# Tuning a helical minibinder against S-adenosylmethionine decarboxylase

The target is a bacterial S-adenosylmethionine decarboxylase, an enzyme of polyamine synthesis, from the candidate phyla. Its site is a face of β-sheet with adjoining loops, offering a mix of aliphatic, aromatic and acidic side chains to a 76-residue helical binder.

Target sequence: MKITTVSFLFSEGEHDLLNDKQAVHDLLHDIVKVANLTPLDYSVHAFEPQGLSATLILSESHIALHTWPEDGTGYVLLSSCMQPDENFIPAASDLIQKAFRASVNTAKELV

Starting binder: HEEEEEEDEEDEEEAEELYRILAAAQAAVVEIFRRNPGKISEEEYIRIMKQLASIQSYVMTRLRRILLRLEERAAQ

Structure prediction before any mutation:
Amino acid sequence: MKITTVSFLFSEGEHDLLNDKQAVHDLLHDIVKVANLTPLDYSVHAFEPQGLSATLILSESHIALHTWPEDGTGYVLLSSCMQPDENFIPAASDLIQKAFRASVNTAKELV
Amino acid sequence: HEEEEEEDEEDEEEAEELYRILAAAQAAVVEIFRRNPGKISEEEYIRIMKQLASIQSYVMTRLRRILLRLEERAAQ
């Protein structure tokens, strides 16, 4: 089985949005809908003094997010059996940009 | 100036290796769960994946500066 991992690096995100647990929750679930994957378990942790780390475990994959509101940056990482098609990366990038009012600077496959 | 660029390239290689290790670990757990439904329960799968995600979060926090520099170079 081949697992494809895609990383989205973003910047210029709004501080309050990057520290907003509801915004992060909704984003990860929206991305999973675009990928047509099945959520199993969601968790989020807030760091002191700011920043969020969230994970959404899927039946055959997972998606993780981390934010640094102090820098306006973060990443989203999706590892799944799904092979990203030409529509997935732009759609997920658009969701990230809208959720955080940010720019996705890099979206690339990792090993 | 040149010394900083050489250190950045070594840091890039280390970051890529760490990404590869984390992705391989996650892929192995997913493969075991998917191919052997009786060997790992859904609860065990979720627990293991949460542990890996926590390690990933810790590592990514330490490597974030390197990753952002890699992204800046790719954008130019």

Every structure and every change in binding described here is computed, not measured.

At the start, the binder's first helix runs from the target's Leu110 and Val111 past Ile3 to Met1 and Glu60. Its second helix crosses the sheet from the target's Leu40, Asp41 and Ile57, over Leu77 and Tyr75, to Trp68 and Asp71. All replacements are in the binder, and each mutant is built on the best design so far and compared with it.

## 1. Y45H+I46Y

Y45H+I46Y is predicted to make the binder inferior to the starting design. The binder's Tyr45 and Ile46 both rest on the target's Leu40 and Ile57, and Tyr45 hydrogen-bonds to the backbone of Leu58. The mutant cannot be placed reliably, so neither replacement can be singled out.

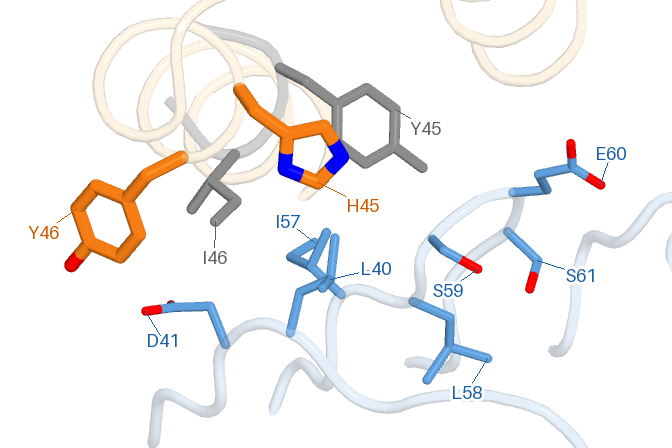
Y45H+I46Y overlaid on the earlier pose near the target's Leu40, Asp41 and Ile57, with old side chains gray, new ones orange and target residues blue. In every panel, a dashed line is a polar contact in that particular model; the text counts only contacts that most of the models share.

## 2. R64V

With R64V, predicted binding comes out stronger, and the replacement is carried forward. The binder's Arg64 lies against the target's Trp68, forms a salt bridge with Asp71 and hydrogen-bonds to Thr73. Valine gives up the polar bonds but touches both Trp68 and Tyr75. This aromatic patch seems to prefer a compact hydrophobe to a long, flexible cation.

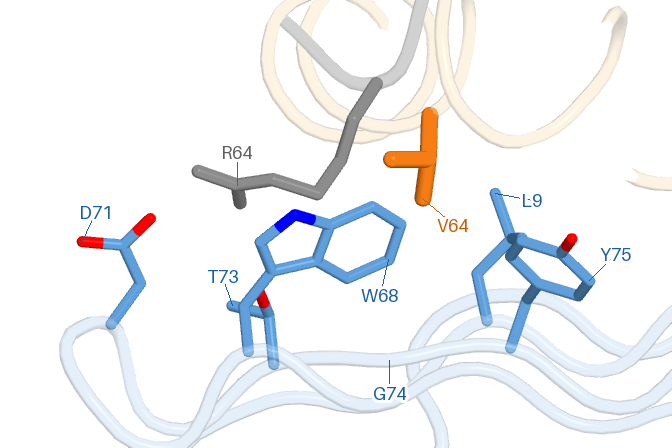
R64V beside the target's Trp68, Asp71, Thr73 and Tyr75.

## 3. A27Y+T61V

After A27Y+T61V, the binder is expected to bind more loosely. Its Ala27 only grazes the target's N-terminus, whereas tyrosine lies along Met1, Lys2 and Ile3 and bonds to the Met1 backbone. Valine at 61 keeps threonine's contact with the target's Trp68 but has no hydroxyl to bond with Tyr75. The binder's Gln56 also loses its bond to the target's Ser79. The added surface apparently does not repay these losses.

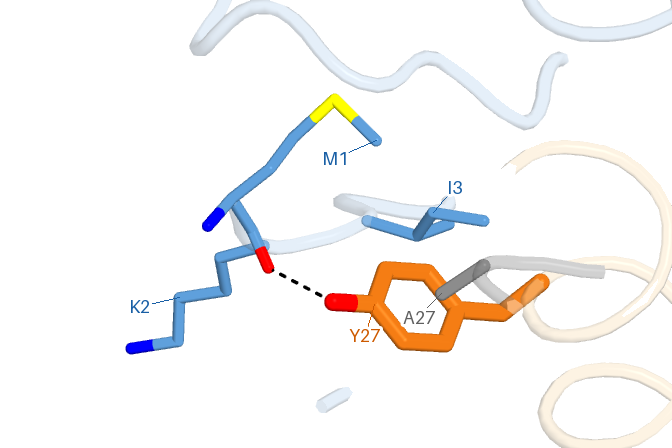
A27Y beside the target's Met1, Lys2 and Ile3.

## 4. E31F+K50W

E31F+K50W leaves the predicted interaction about where it was, and is not kept. Neither residue at binder position 31 holds a steady contact. At 50, tryptophan trades lysine's salt bridge with the target's Asp41 for a hydrogen bond, keeps Ile57 and spreads over Tyr42, Ser43 and Thr55. The binder's Ile46 loses the target's Ile57, so gains and losses may cancel.

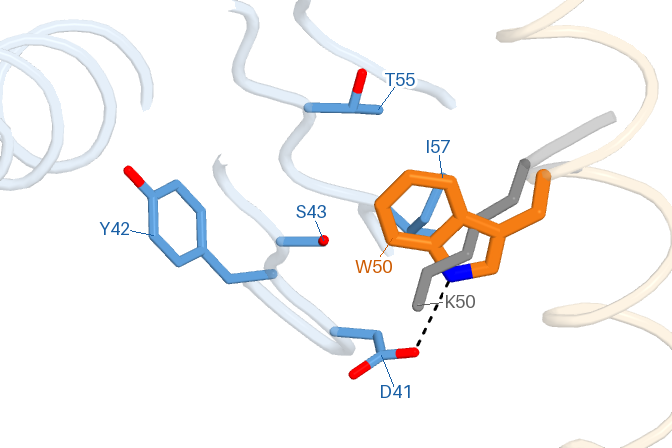
K50W with the target's Asp41, Tyr42, Ser43, Thr55 and Ile57.

## 5. R34Y+T61I

The R34Y+T61I mutant binds less tightly in the model. Tyrosine at 34 exchanges arginine's salt bridge with the target's Glu60 for packing there and a bond to the Ser59 backbone. Isoleucine at 61 touches the target's His66 and Trp68 but cannot bond to Tyr75. The binder's Tyr45 also loses a backbone hydrogen bond. Either replacement could be responsible.

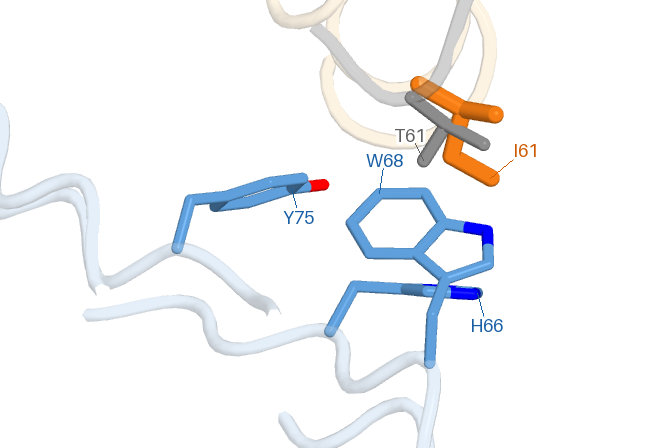
T61I among the target's His66, Trp68 and Tyr75.

## 6. T61S+V64R

As far as predicted binding goes, T61S+V64R is detrimental. The binder's Arg64 recovers its bonds to the target's Asp71 and Thr73 but lacks valine's contact with Tyr75, while serine at 61 hardly reaches Trp68 or Tyr75. The result agrees with mutant 2, although serine may add a cost of its own.

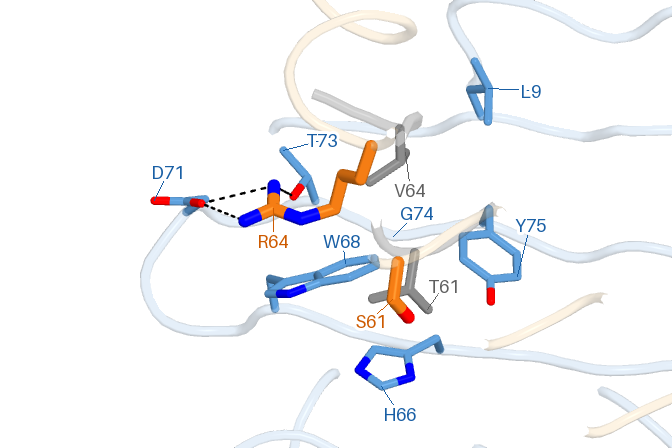
T61S+V64R near the target's Trp68, Asp71, Thr73 and Tyr75.

## 7. E31M+Q56D

E31M+Q56D is computed to make a poorer binder than the best design so far. Methionine at 31 gains a contact with the target's Met1. The binder's Gln56 bonds to the target's His62 and Ser79 and leans on Leu77, but aspartate keeps only His62. It is plausibly too short to span these residues, and its charge may be awkward to bury.

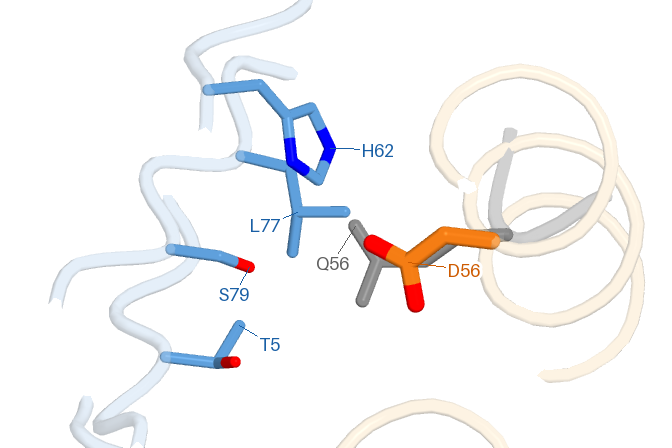
Q56D with the target's His62, Leu77 and Ser79.

## 8. M49F+T61S

With M49F+T61S, modelled binding comes out weaker. The binder's Met49 lies against the target's Ile57 and Ser61, whereas phenylalanine meets His62 instead. Serine at binder position 61 touches the target's Trp68 without bonding to Tyr75. Nearby, the binder's Tyr45 lets go of the target's Ser59, suggesting that the rigid ring at 49 disturbs its neighbours, though it is not tested alone.

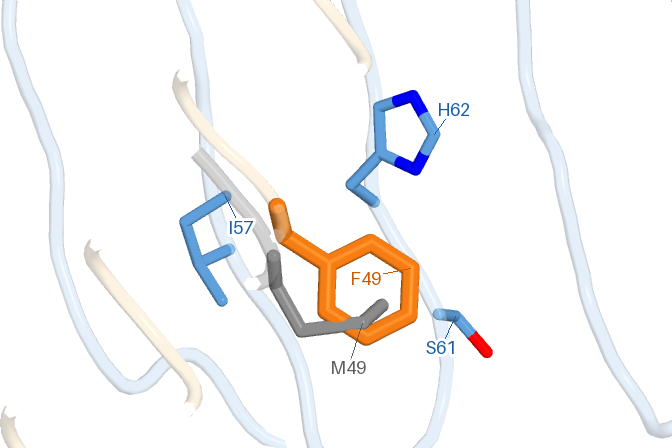
M49F beside the target's Ile57, Ser61 and His62.

## 9. A23G+Y45R

After A23G+Y45R, the prediction is for looser binding. Glycine at 23 removes the methyl group that meets the target's Ile3, and tends to destabilize a helix. Arginine at 45 finds no lasting partner, giving up tyrosine's contact with the target's Leu40 and its backbone bonds to Leu58 and Ser59. The binder's Gln56 also slips from the target's Leu77 and Ser79.

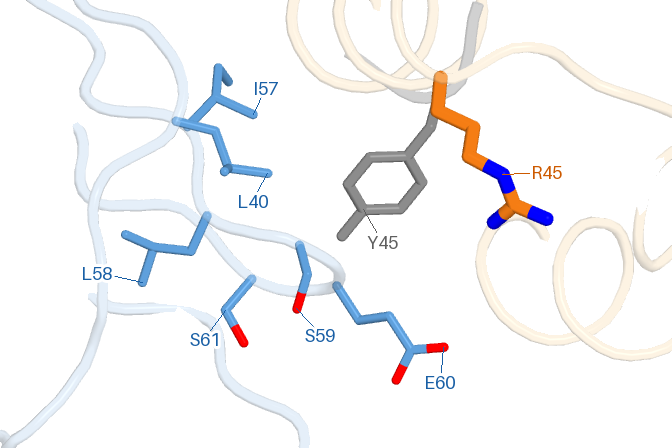
Y45R near the target's Leu40, Leu58 and Ser59.

## 10. L22V+L68R

L22V+L68R strengthens the predicted interaction, and both replacements are kept. Binder position 22 makes no persistent contact before or after. Leucine at 68 touches the target's Leu9 and Thr73, while arginine leaves Leu9 and hydrogen-bonds to Thr73, which may suit this polar edge of the site. The first helix also gains contacts with the target's Met1, Ile3 and Ser61, so the credit cannot be divided.

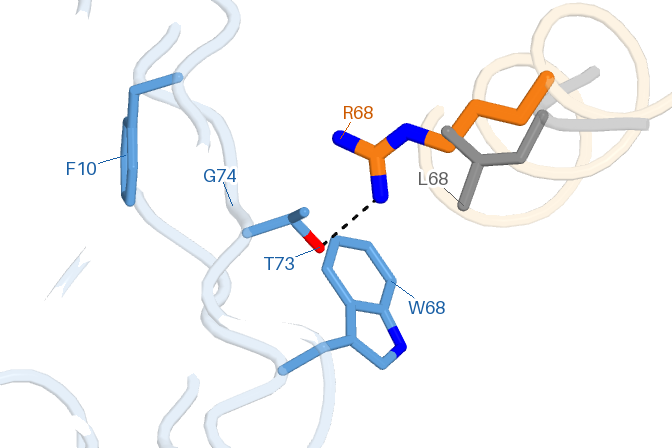
L68R near the target's Trp68 and Thr73, with the old binder overlaid on the new pose.

## 11. A27S+E42L

The A27S+E42L mutant is predicted to bind much like the best design so far, and is set aside. Serine at 27 keeps the contact with the target's Ile3 and adds a bond to the Met1 backbone. Leucine at 42 touches the target's Leu40, as glutamate does. Both replacements seem tolerated, without offering an advantage.

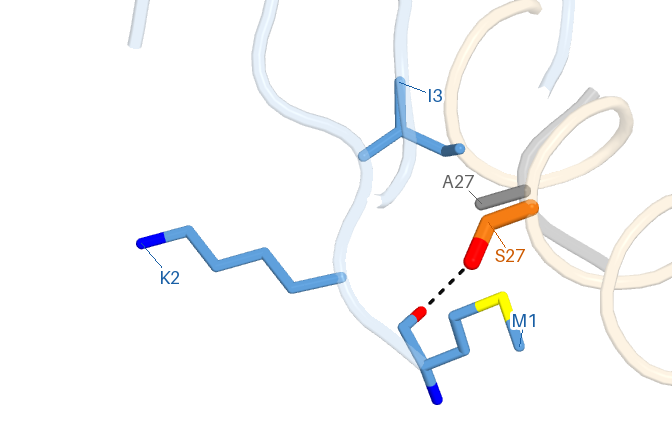
A27S beside the target's Met1, Lys2 and Ile3.

## 12. M60R

For predicted binding, M60R is severely detrimental. The binder's Met60 sits on the target's Tyr75 and Leu77, in the middle of the sheet, and with arginine no dependable pose emerges. Since this replacement stands alone, the damage belongs to it. The likely cause is a bulky, charged group forced onto a hydrophobic surface.

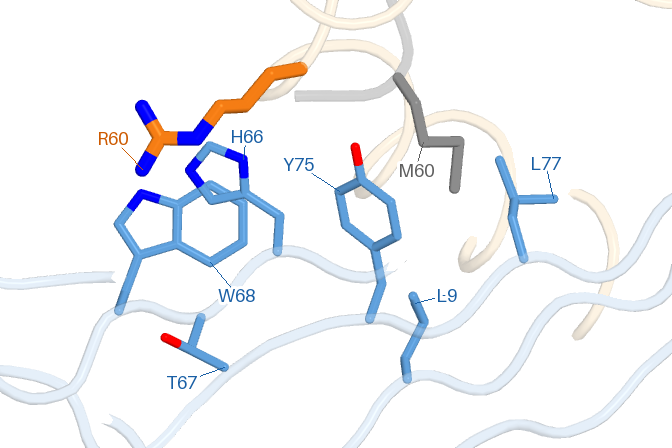
M60R overlaid on the earlier pose, near the target's His66, Trp68, Tyr75 and Leu77.

## 13. A27I+R34Y

A27I+R34Y is expected to make the binder far inferior to the best design so far. The binder's Ala27 sits against the target's Ile3, and its Arg34 touches Met1, Glu60 and Cys81 and bonds to Ser59. The mutant's placement is too uncertain to read contacts from. Crowding at 27 and loss of the arginine are both possible causes, and R34Y also appears in the unfavorable mutant 5.

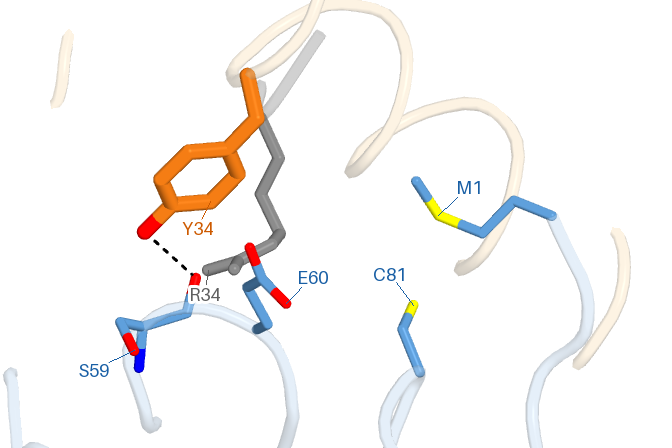
R34Y with the target's Met1, Ser59, Glu60 and Cys81.

## 14. M49Q

With M49Q, computed binding comes out weaker. Glutamine keeps methionine's contact with the target's Ile57 but loses Ser61, and the binder's Tyr45 comes away from the target's Ile57 and packs less against Leu58. The two side chains are similar in length, so the preference here is probably for nonpolar character.

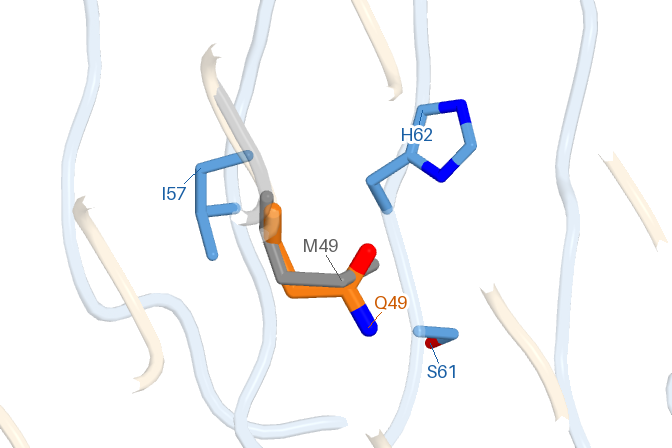
M49Q beside the target's Ile57, Ser61 and His62.

## 15. Y45G+M49I

After Y45G+M49I, the binder is predicted to bind tighter, and both replacements go forward. Glycine abandons all of Tyr45's contacts with the target's Leu40 and the stretch from Ile57 to Ser61. Isoleucine at 49 keeps the target's Ile57 and reaches Glu60 and His62.

The whole binder shifts, bringing its Tyr19 onto the target's Lys108 and its Val22 onto Leu77 and Leu110. Removing the side chain at 45 may permit a seating that histidine and arginine do not, though the isoleucine could equally drive it. A residue rich in contacts is not necessarily indispensable.

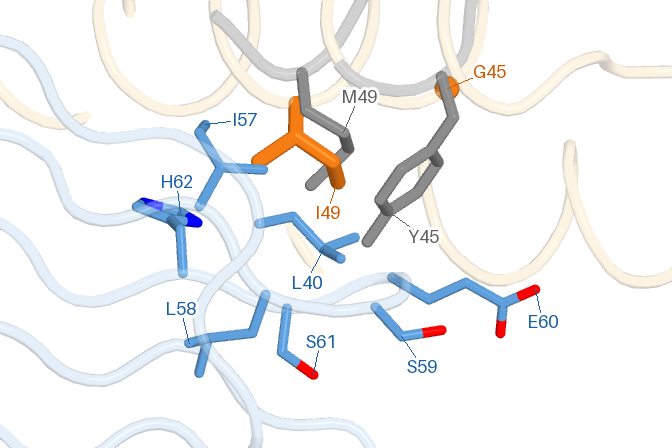
Y45G+M49I near the target's Leu40 and the stretch from Ile57 to His62.

## 16. Q26A+V30H

Q26A+V30H strengthens the modelled interaction, and the pair is retained. Alanine at 26 gives up glutamine's bond to the target's Ser80 backbone and only brushes Ile3, Thr5 and Ser79. Histidine at 30 covers the target's Met1 as well as Ile3, where valine reaches only Ile3. The binder's Ile49 also gains the target's Ser61. Trimming one side chain while enlarging another a turn away may fit the shifted helix better.

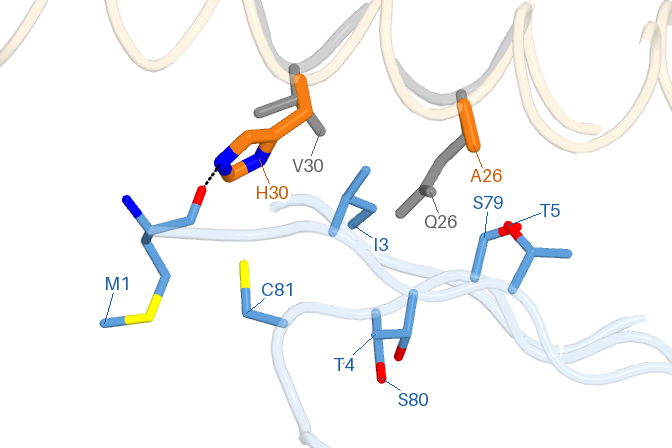
Q26A+V30H near the target's Met1, Ile3, Thr5, Ser79 and Ser80.

## 17. H30V+R68L

The H30V+R68L mutant is predicted to bind far more weakly. It removes the binder's His30 from the target's Met1 and Ile3, along with the salt bridge that its Arg68 now makes to the target's Asp71. No convincing pose remains. Both restored residues served in earlier designs, which suggests that the present arrangement depends on at least one of their successors.

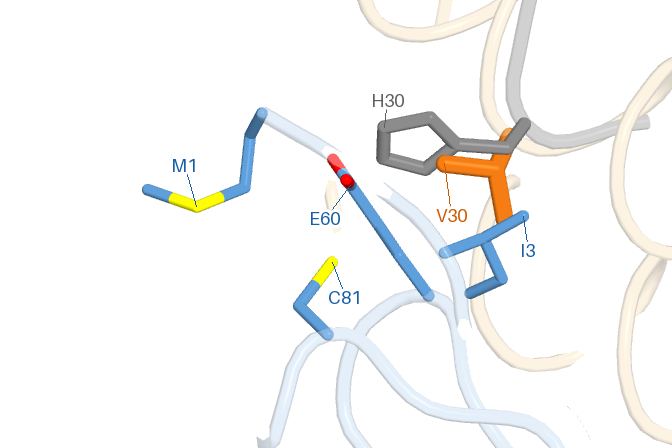
H30V overlaid on the earlier pose, near the target's Met1, Ile3, Glu60 and Cys81.

## 18. A27V+F33N

In terms of predicted binding, A27V+F33N is detrimental. Valine at 27, like alanine, scarcely meets the target's Ile3. Asparagine at 33 loses phenylalanine's contact with the target's Glu60, and the binder's Ile49 comes away from Glu60 and Ser61. The ring may help seat the binder against this loop, although the valine cannot be excluded as a cause.

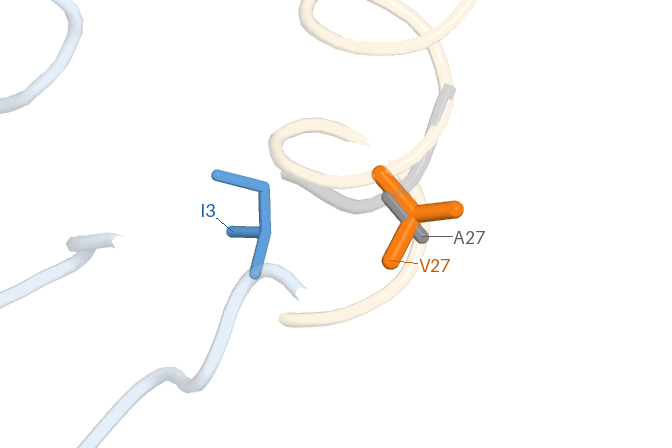
A27V beside the target's Ile3.

## The final design and what the target favors

The best design overall is mutant 16, which carries L22V+Q26A+V30H+Y45G+M49I+R64V+L68R. It is predicted to bind far better than the starting design, and its interface is modelled with confidence.

Final binder: HEEEEEEDEEDEEEAEELYRIVAAAAAAVHEIFRRNPGKISEEEGIRIIKQLASIQSYVMTRLVRILRRLEERAAQ

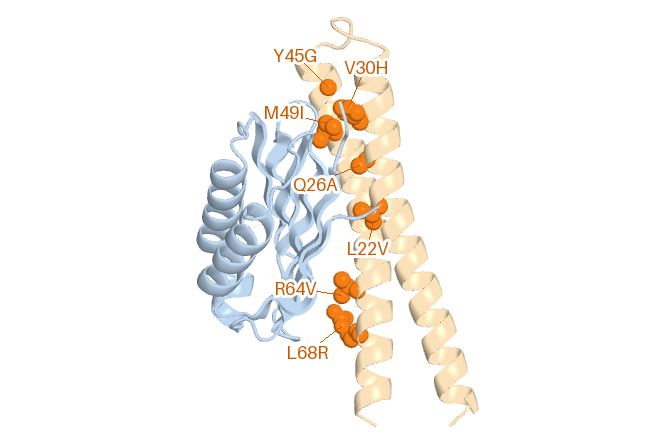
The final complex, with the target pale blue, the binder pale orange and the side chains that differ from the start as orange spheres.

The predictions favor a nonpolar face along the second helix. The clearest evidence comes from single replacements: methionine over arginine at binder position 60, on the target's Tyr75 and Leu77; valine over arginine at 64, by Trp68; and methionine over glutamine at 49, on Ile57. Isoleucine serves at 49 in the final design, together with glycine at 45.

Polar side chains appear to work where they have partners. The binder's Gln56 bonds to the target's His62 and Ser79, its Ser57 to His66, its Lys50 to Asp41 and its Arg68 to Asp71, though tryptophan seems tolerated at 50. Threonine is the safest choice at 61, against the target's Trp68, since every paired mutant replacing it fares worse.

On the first helix, the predictions favor the binder's Tyr19, Val22 and Ala23 around the target's Leu110, small residues at 26 and 27, His30 over the target's Met1 and Ile3, and Phe33 against Glu60. Much of this rests on paired replacements or on contacts alone. The predictions argue most firmly against arginine at 60 or 64 and glutamine at 49, and more tentatively against bulk at 27, tyrosine at 34, aspartate at 56, and undoing His30 and Arg68 together.